# Recognizing Bacterial Dihydrofolate Reductase with a Small Helical Binder

The target is bacterial dihydrofolate reductase, and the binder is a 79-residue miniprotein.

Target sequence: MTITLIAAAAENNALGKDNKMVWHLPDDFKHFKKLTTGHAIIMGRKTLESMNGPLPKRTNIVITRQKDYTYDGCTIVHSLDEALAVCNNDDEVFIIGGGEIYKQAIDKADKIELTRVHTTTDADAYFPEIDTIKWQLTKEEYHSKDEKHKLDFTFQTWIKNN

Starting binder sequence: MTDEDELISLWQEARKSGNLNFLAILPPAKNGATFRSLYEALSEEKRARLVEIYREFRAQGYEGEALQDKIADRYFAEQ

The two are predicted to dock like this:
């Protein structure tokens, strides 16, 4: 089972502020959908709520400390290890945020699918630093801004060394 | 059926298809929140603008996911 972090982060690793994304990148939404469809997605409660519920054609697994929490269409778990344990039949599982879940997961992960957004912004949630001793950039695809995108961005694939 | 009812229907379709671009217009949802309640949480100015954008692109013949994408792209370009 491959454990993949998928995220969009600014140059300073900013993810968002005040429970909002700080950019609009429609092609990143399509990229995310293409990569994750058919797989388990693991997220914190706030990420689920920011998406307005579970995503179709994916197994939605939500980590929360709230014992009584439910959300229709979601599997509720209480730790990252529990989330990974319920994914036993998937060949690739995706950690989709937020910042605290990424911090817990990066040392367990095999791959990072990172959309590097070419800006620097203030935030209250951050993607963890990618240690280039442990991680190798193996693929990148640059996208310039256009009519629909106010910012340049690069899709990056990082693979854990060894 | 009002234009706002049509917008709510588009969000219901977007949830089923996973169109995060269009869903991102609405504020975060707790379990049991309706798309109408989330839409009504937007300011009157934002709701009025969304109806205007909807009317423009519907008049051009856009439907379904294409209509969702046109609305979202225009809305966020104006933010």

Every structure here, and every change in binding, was computed rather than measured.

## N21Y + K30P

The first design combines N21Y, on the binder's second helix, with K30P, in the loop that follows. Together the edits are predicted to boost binding, and the design becomes the new baseline. Asn21 packs on the target's His24, Pro26 and Phe29; Tyr21 keeps Pro26 and Phe29 but gives up His24. Lys30 sits close to the target's Arg45, a like charge, whereas Pro30 only grazes Glu49 and Tyr71. An aromatic ring probably suits the greasy Pro26–Phe29 surface better than an amide does, though the pair was not separated. Elsewhere, the binder's Phe76 and Gln79 gain backbone hydrogen bonds to the target's Lys150, while Asn31 and Asp73 each lose a hydrogen bond.

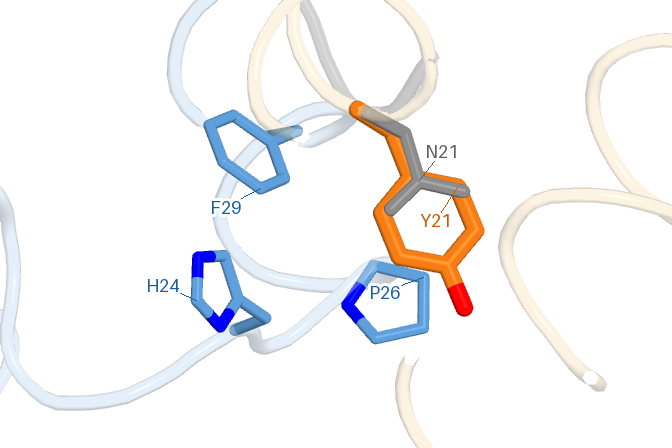
N21Y in close-up, with the old side chain in gray, the new one in orange and the target's His24, Pro26 and Phe29 in blue. Here and below, any dashes link polar atoms that lie close in one sampled model; the text follows the consensus of the predictions, so the two can differ.

## L23I + L38Y

Here L23I, on helix 2, is joined by L38Y, on helix 3. The pair is predicted to diminish binding sharply, so the baseline stands. Both positions face the target's Asn52. Leu23 offers it a backbone hydrogen bond, which gives way to side-chain packing by Ile23, and Tyr38 presses on the same residue where Leu38 made only slight contact. Ala29 of the binder loses its own packing there. The bulkier tyrosine may crowd this spot, but the edits came together and neither can be blamed alone.

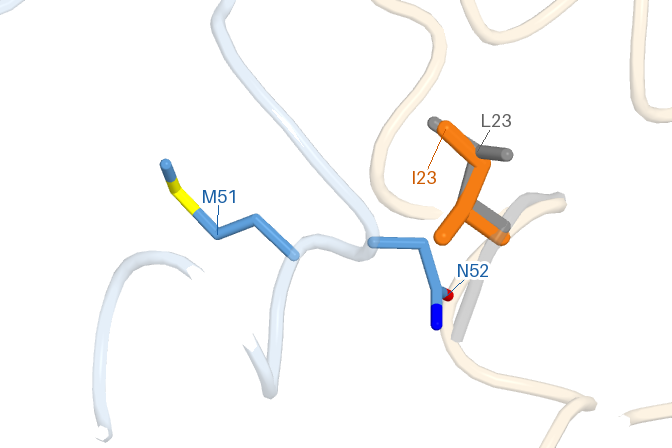
L23I in close-up, with the target's Met51 and Asn52.

## L26I

A single edit in the binder's loop, L26I, is predicted to diminish binding, and the baseline is kept. Leu26 makes only marginal contact with the target's Asn52, while Ile26 packs against it. At the same time, the backbone hydrogen bond from the binder's Ser17 to the target's Lys33 disappears. One contact is gained and another lost, so the contacts alone do not settle why the design fares worse.

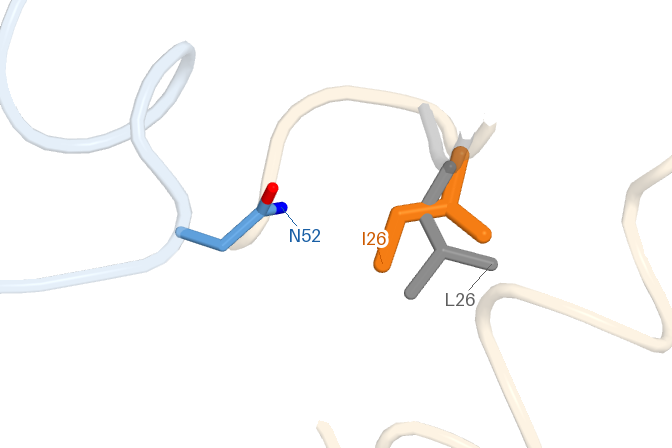
L26I in close-up, beside the target's Asn52.

## F76L + A77E

Two neighbors on the binder's last helix change together: F76L and A77E. Predicted binding falls sharply, and the baseline does not move. Phe76 packs on the target's His24 and makes a backbone hydrogen bond to Lys150, with Ala77 lightly touching that lysine. Neither Leu76 nor Glu77 holds any steady contact. Leu20 also loses its packing on the target's Phe32 and Leu55, so the disturbance reaches helix 2. Losing the aromatic ring beside His24 is a likely part of the cost, but the share due to Glu77 is unknown.

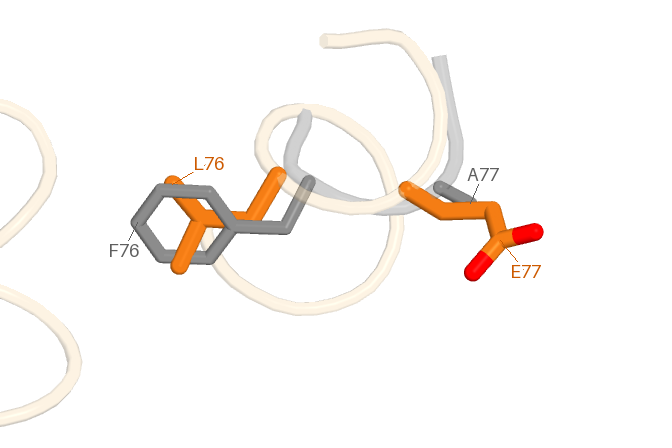
F76L and A77E in close-up, with the old binder laid onto the new pose and no target residue near enough to be drawn.

## N31P

This design makes one edit, N31P, in the binder's loop. It is predicted to boost binding and is carried forward as the baseline. Asn31 packs on the target's Tyr71 and makes a side-chain hydrogen bond to the backbone of Thr70. Pro31 gives up that bond and packs on both Tyr69 and Tyr71. A nonpolar side chain between two tyrosines appears to be worth more here than the polar contact it replaces.

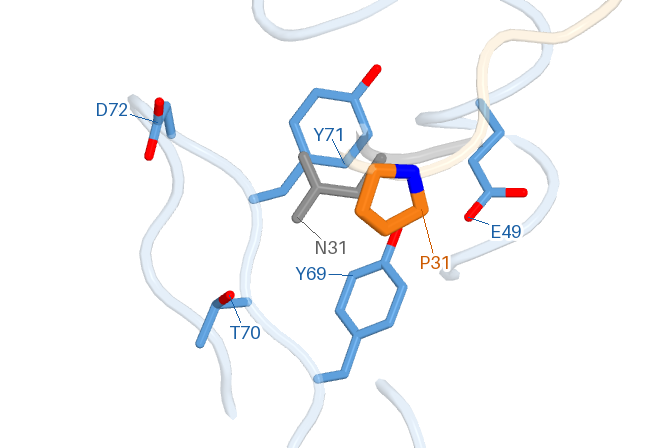
N31P in close-up, with the target's Glu49, Tyr69, Thr70, Tyr71 and Asp72.

## R15K

On the binder's first helix, R15K leaves predicted binding about where it was, and the baseline is retained. Arg15 lies lightly against the target's Asn52, Pro54 and Pro56. Lys15 does much the same and adds a light touch on Gly53. Since both side chains are long and positively charged, an even result is unsurprising.

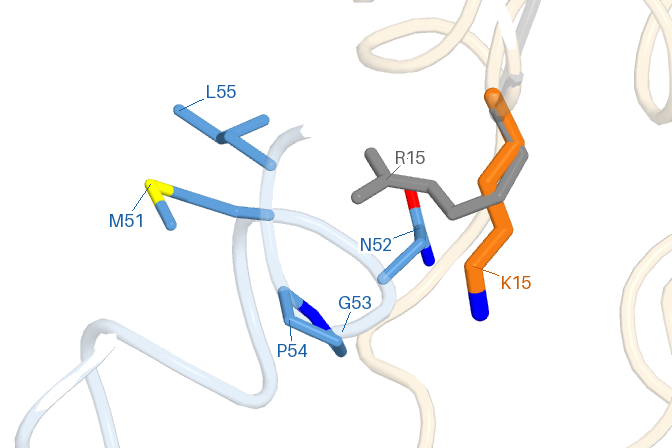
R15K in close-up, with the target's Met51, Asn52, Gly53, Pro54 and Leu55.

## L20V + A77L

L20V, on helix 2, is paired with A77L, on the last helix. The combination is predicted to diminish binding, so the baseline remains. Leu20 fills a hydrophobic patch made by the target's Phe29, Phe32, Met51 and Leu55; Val20 reaches only Phe29 and Leu55. Leu77, by contrast, adds packing on Glu147, Lys148 and Lys150 while keeping the backbone hydrogen bond that Ala77 makes to Lys150. Those extra contacts do not rescue the design. The smaller valine probably leaves the patch underfilled.

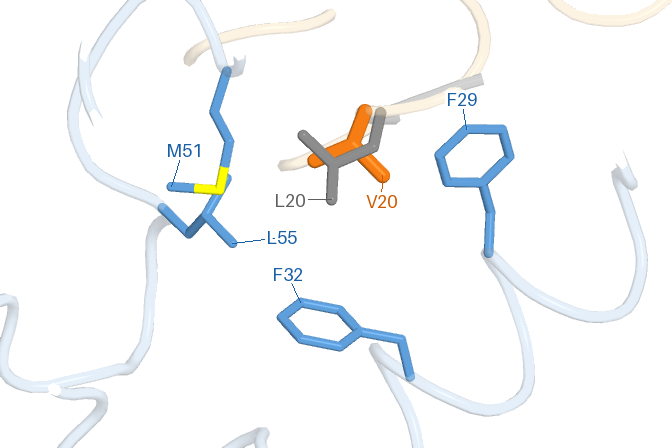
L20V in close-up, with the target's Phe29, Phe32, Met51 and Leu55.

## L26Y + F76Q

L26Y in the loop and F76Q on the last helix are predicted to diminish binding greatly, and the baseline holds. Tyr26 touches the target's Asn52 as lightly as Leu26 does. Gln76, however, loses both the packing on His24 and the backbone hydrogen bond to Lys150. The binder's Trp11 and Arg15 form new contacts with Asn52, which evidently do not compensate. Swapping an aromatic side chain for a polar one at position 76 is a plausible cause, though Tyr26 may contribute.

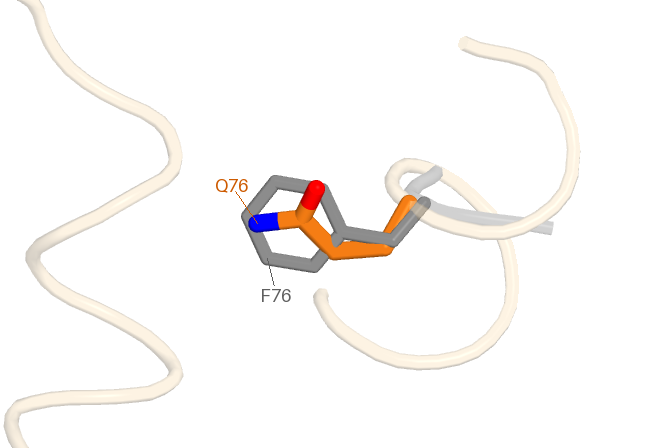
F76Q in close-up, with the old binder laid onto the new pose and no target residue near enough to be drawn.

## S17W + G18K

At the end of helix 1 and the start of the next loop, S17W meets G18K. The pair is predicted to diminish binding severely, and the baseline is unchanged. Ser17 makes a backbone hydrogen bond to the target's Lys33, and Gly18 brushes Lys33 and Pro56. With both edits in place, the model finds no placement for these residues that can be trusted, so their new contacts cannot be read. A second positive charge near Lys33 may be unwelcome, as may the bulk of tryptophan.

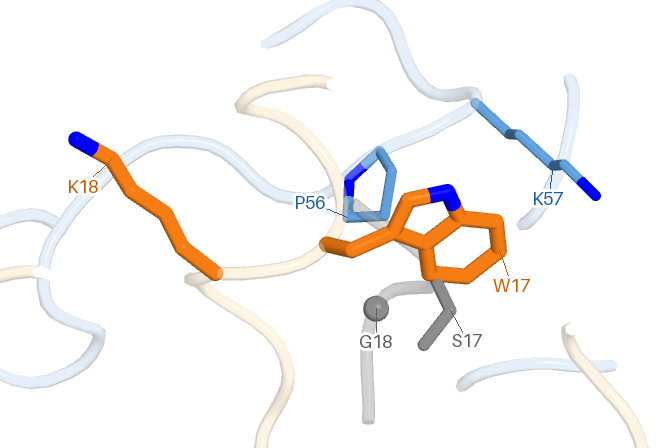
S17W and G18K in close-up, with the target's Pro56 and Lys57.

## L20I

L20I tests helix 2 on its own. It is predicted to diminish binding, and the baseline stays in place. Ile20 still packs on the target's Phe29, Phe32 and Leu55 but no longer on Met51. Leucine and isoleucine are equally greasy and equal in size, so the difference probably lies in side-chain shape.

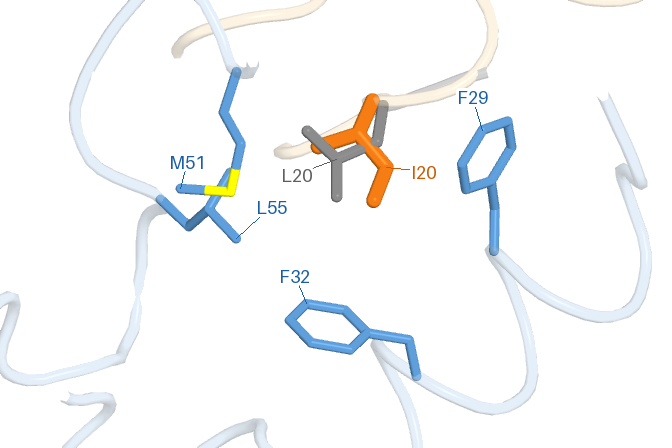
L20I in close-up, with the target's Phe29, Phe32, Met51 and Leu55.

## F35Q + D73Q

F35Q, on helix 3, is combined with D73Q, on the last helix. The design is predicted to boost binding and becomes the baseline. Phe35 hardly contacts the target's Asn52; Gln35 forms a hydrogen bond to it, a natural match of two polar amides. Asp73 has a salt bridge with Lys148, which Gln73 reduces to a light touch. The binder's Arg15 and Leu23 now also pack on Asn52, and Arg15 bonds to its backbone, while Ser17 loses its bond to Lys33. The gains around Asn52 seem to outweigh the lost salt bridge, but the two edits were not tried apart.

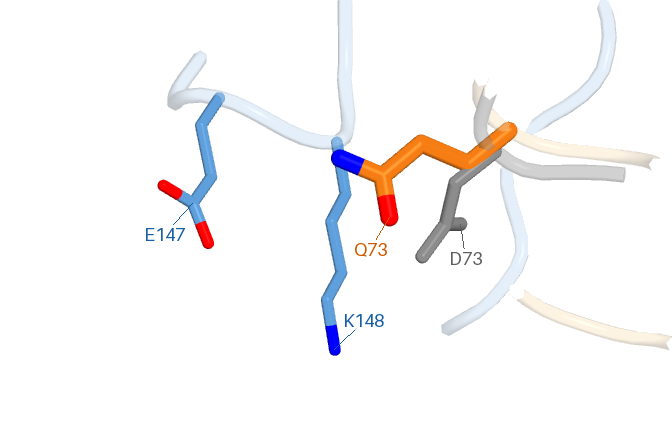
D73Q in close-up, with the target's Glu147 and Lys148.

## Y21H + Q73K

Y21H, on helix 2, and Q73K, on the last helix, together bring a large predicted loss of binding, leaving the baseline as it was. His21 packs on the same target residues as Tyr21: His24, Pro26 and Phe29. Lys73 packs on the target's Lys148, where Gln73 only brushed it. Placing two positive charges side by side is a likely penalty, though the smaller, more polar histidine could also matter.

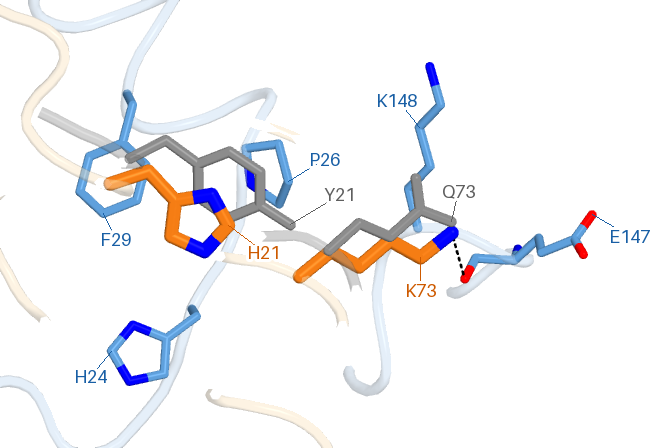
Y21H and Q73K in close-up, with the target's His24, Pro26, Phe29, Glu147 and Lys148.

## R15K on the newer baseline

R15K returns in a setting where Arg15 is far more engaged. Predicted binding is again about the same, and the baseline keeps its arginine. Arg15 makes side-chain hydrogen bonds to the backbone of the target's Met51, Asn52, Gly53 and Pro54, and packs on Asn52 and Gly53. Lys15 keeps all of these except the bond to Met51 and the packing on Asn52. A long, positively charged side chain seems to be enough.

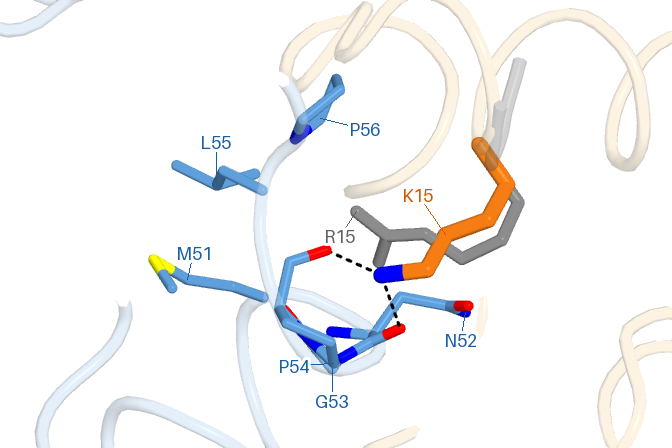
R15K in close-up on the newer baseline, with the target's Met51, Asn52, Gly53, Pro54, Leu55 and Pro56.

## R15L + L20Y

R15L and L20Y alter helices 1 and 2 at once. The design is predicted to diminish binding drastically, and the baseline persists. Leu15 loses every hydrogen bond that Arg15 makes to the target's loop, keeping only faint contacts. Tyr20 packs on Met51 alone, giving up Phe29, Phe32 and Leu55, and Gln35 loses its bond to Asn52. A nonpolar side chain cannot replace arginine's polar contacts, and tyrosine seems a poor fit for the leucine patch; how the damage divides is unknown.

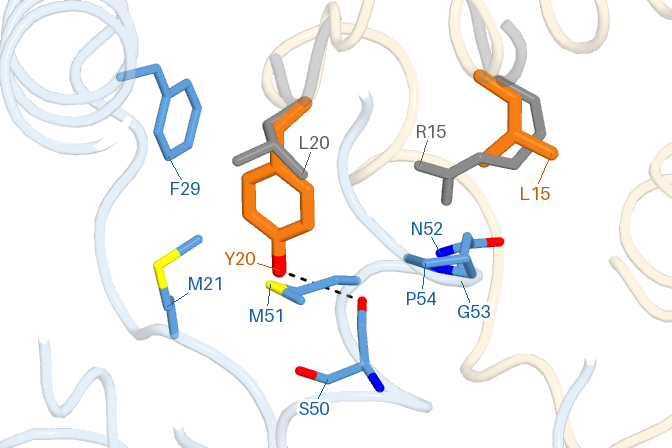
R15L and L20Y in close-up, with the target's Met21, Phe29, Ser50, Met51, Asn52, Gly53 and Pro54.

## S17I

S17I, at the end of helix 1, is predicted to leave binding essentially unchanged, so the baseline is not replaced. Ser17 and Ile17 alike only skim the target's Lys33 and Pro56. With so little contact on either side of the edit, side-chain polarity appears to matter little here.

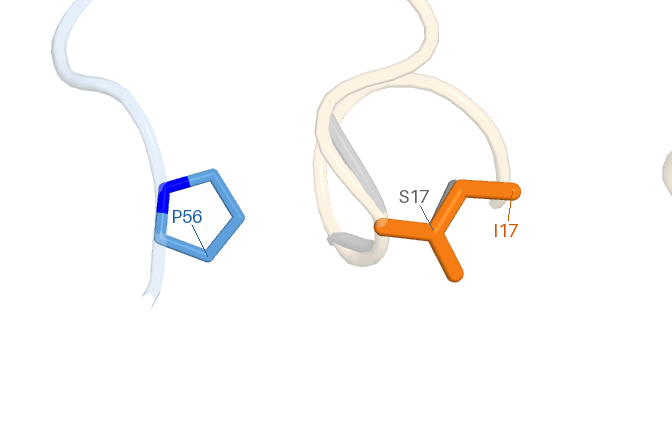
S17I in close-up, beside the target's Pro56.

## P30Y + L38V

P30Y in the loop and L38V on helix 3 are predicted to diminish binding heavily, and the baseline survives. Tyr30 grazes the target's Glu49 and Tyr71 just as Pro30 does, and Val38 touches Asn52 as lightly as Leu38. The one listed loss is Arg15's packing on Asn52. These contacts do not explain so large a drop.

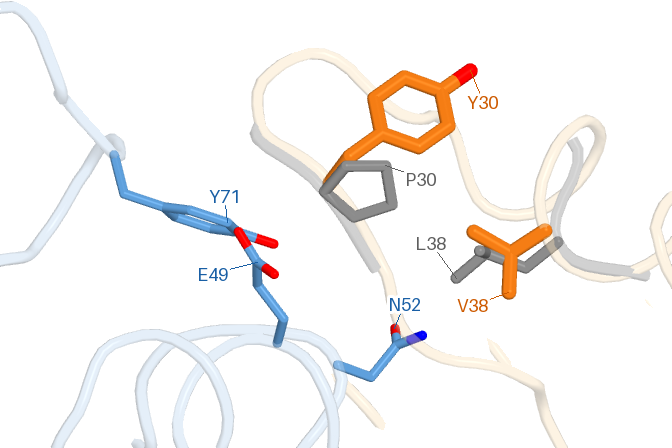
P30Y and L38V in close-up, with the target's Glu49, Asn52 and Tyr71.

## R15E + P31Q

R15E, on helix 1, is joined by P31Q, in the loop. Predicted binding drops steeply, and the baseline stands. Glu15 loses all of Arg15's hydrogen bonds to the target's loop and only brushes Asn52 and Pro56. Gln31 keeps Tyr71 and gains a hydrogen bond to the backbone of Asp72, but drops Tyr69. Reversing the charge at position 15 probably hurts, with an unknown share due to Gln31.

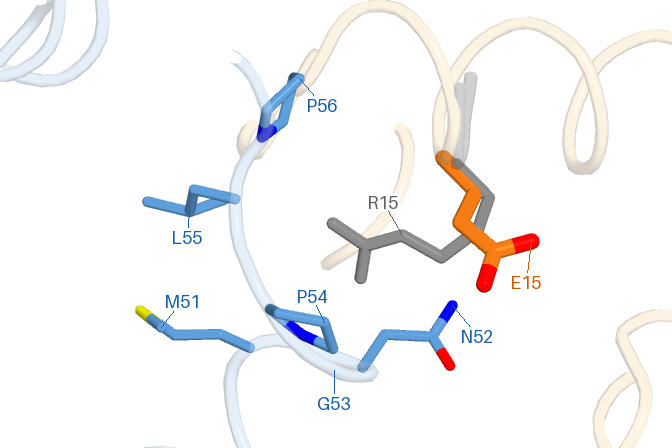
R15E in close-up, with the target's Met51, Asn52, Gly53, Pro54, Leu55 and Pro56.

## The best design

The overall best is the F35Q + D73Q design, which also carries N21Y, K30P and N31P. It is predicted to bind far more strongly than the starting binder.

Best binder sequence: MTDEDELISLWQEARKSGNLYFLAILPPAPPGATQRSLYEALSEEKRARLVEIYREFRAQGYEGEALQDKIAQRYFAEQ

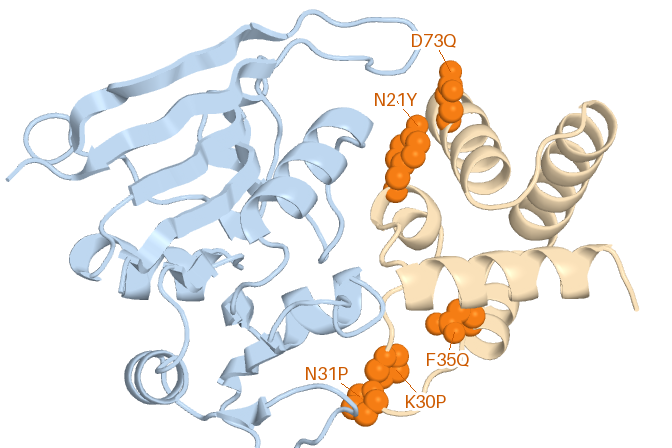
The whole complex, with the target in pale blue, the binder in pale orange and the side chains that differ from the start as orange spheres.

## What this target wants from a binder

The predictions favor leucine at binder position 20, set into the patch of Phe29, Phe32, Met51 and Leu55. Isoleucine alone does worse, as do valine and tyrosine in paired designs. Beside it, position 21 favors an aromatic tyrosine over asparagine and probably over histidine, though each comparison involved a second edit.

The target's loop from Met51 to Pro54 favors a long, positive side chain at position 15. Arginine and lysine are nearly interchangeable, while leucine and glutamate appear only in designs that fare far worse. Glutamine at position 35 is a promising polar partner for Asn52, although its benefit was not isolated.

Near Tyr69 and Tyr71, proline at position 31 is favored over asparagine, and probably over glutamine. Proline at position 30 also belongs to the better designs, for reasons the contacts leave unclear.

On the last helix, phenylalanine at position 76 looks important against His24: both designs that replace it lose heavily, each with another edit present. Position 73 tolerates losing its negative charge, at least alongside F35Q, but a positive charge facing Lys148 is best avoided.

Finally, the predictions advise caution at leucines 23, 26 and 38, where no replacement tried improves a design, and against adding bulk and charge together at positions 17 and 18, even though isoleucine alone at 17 is tolerated.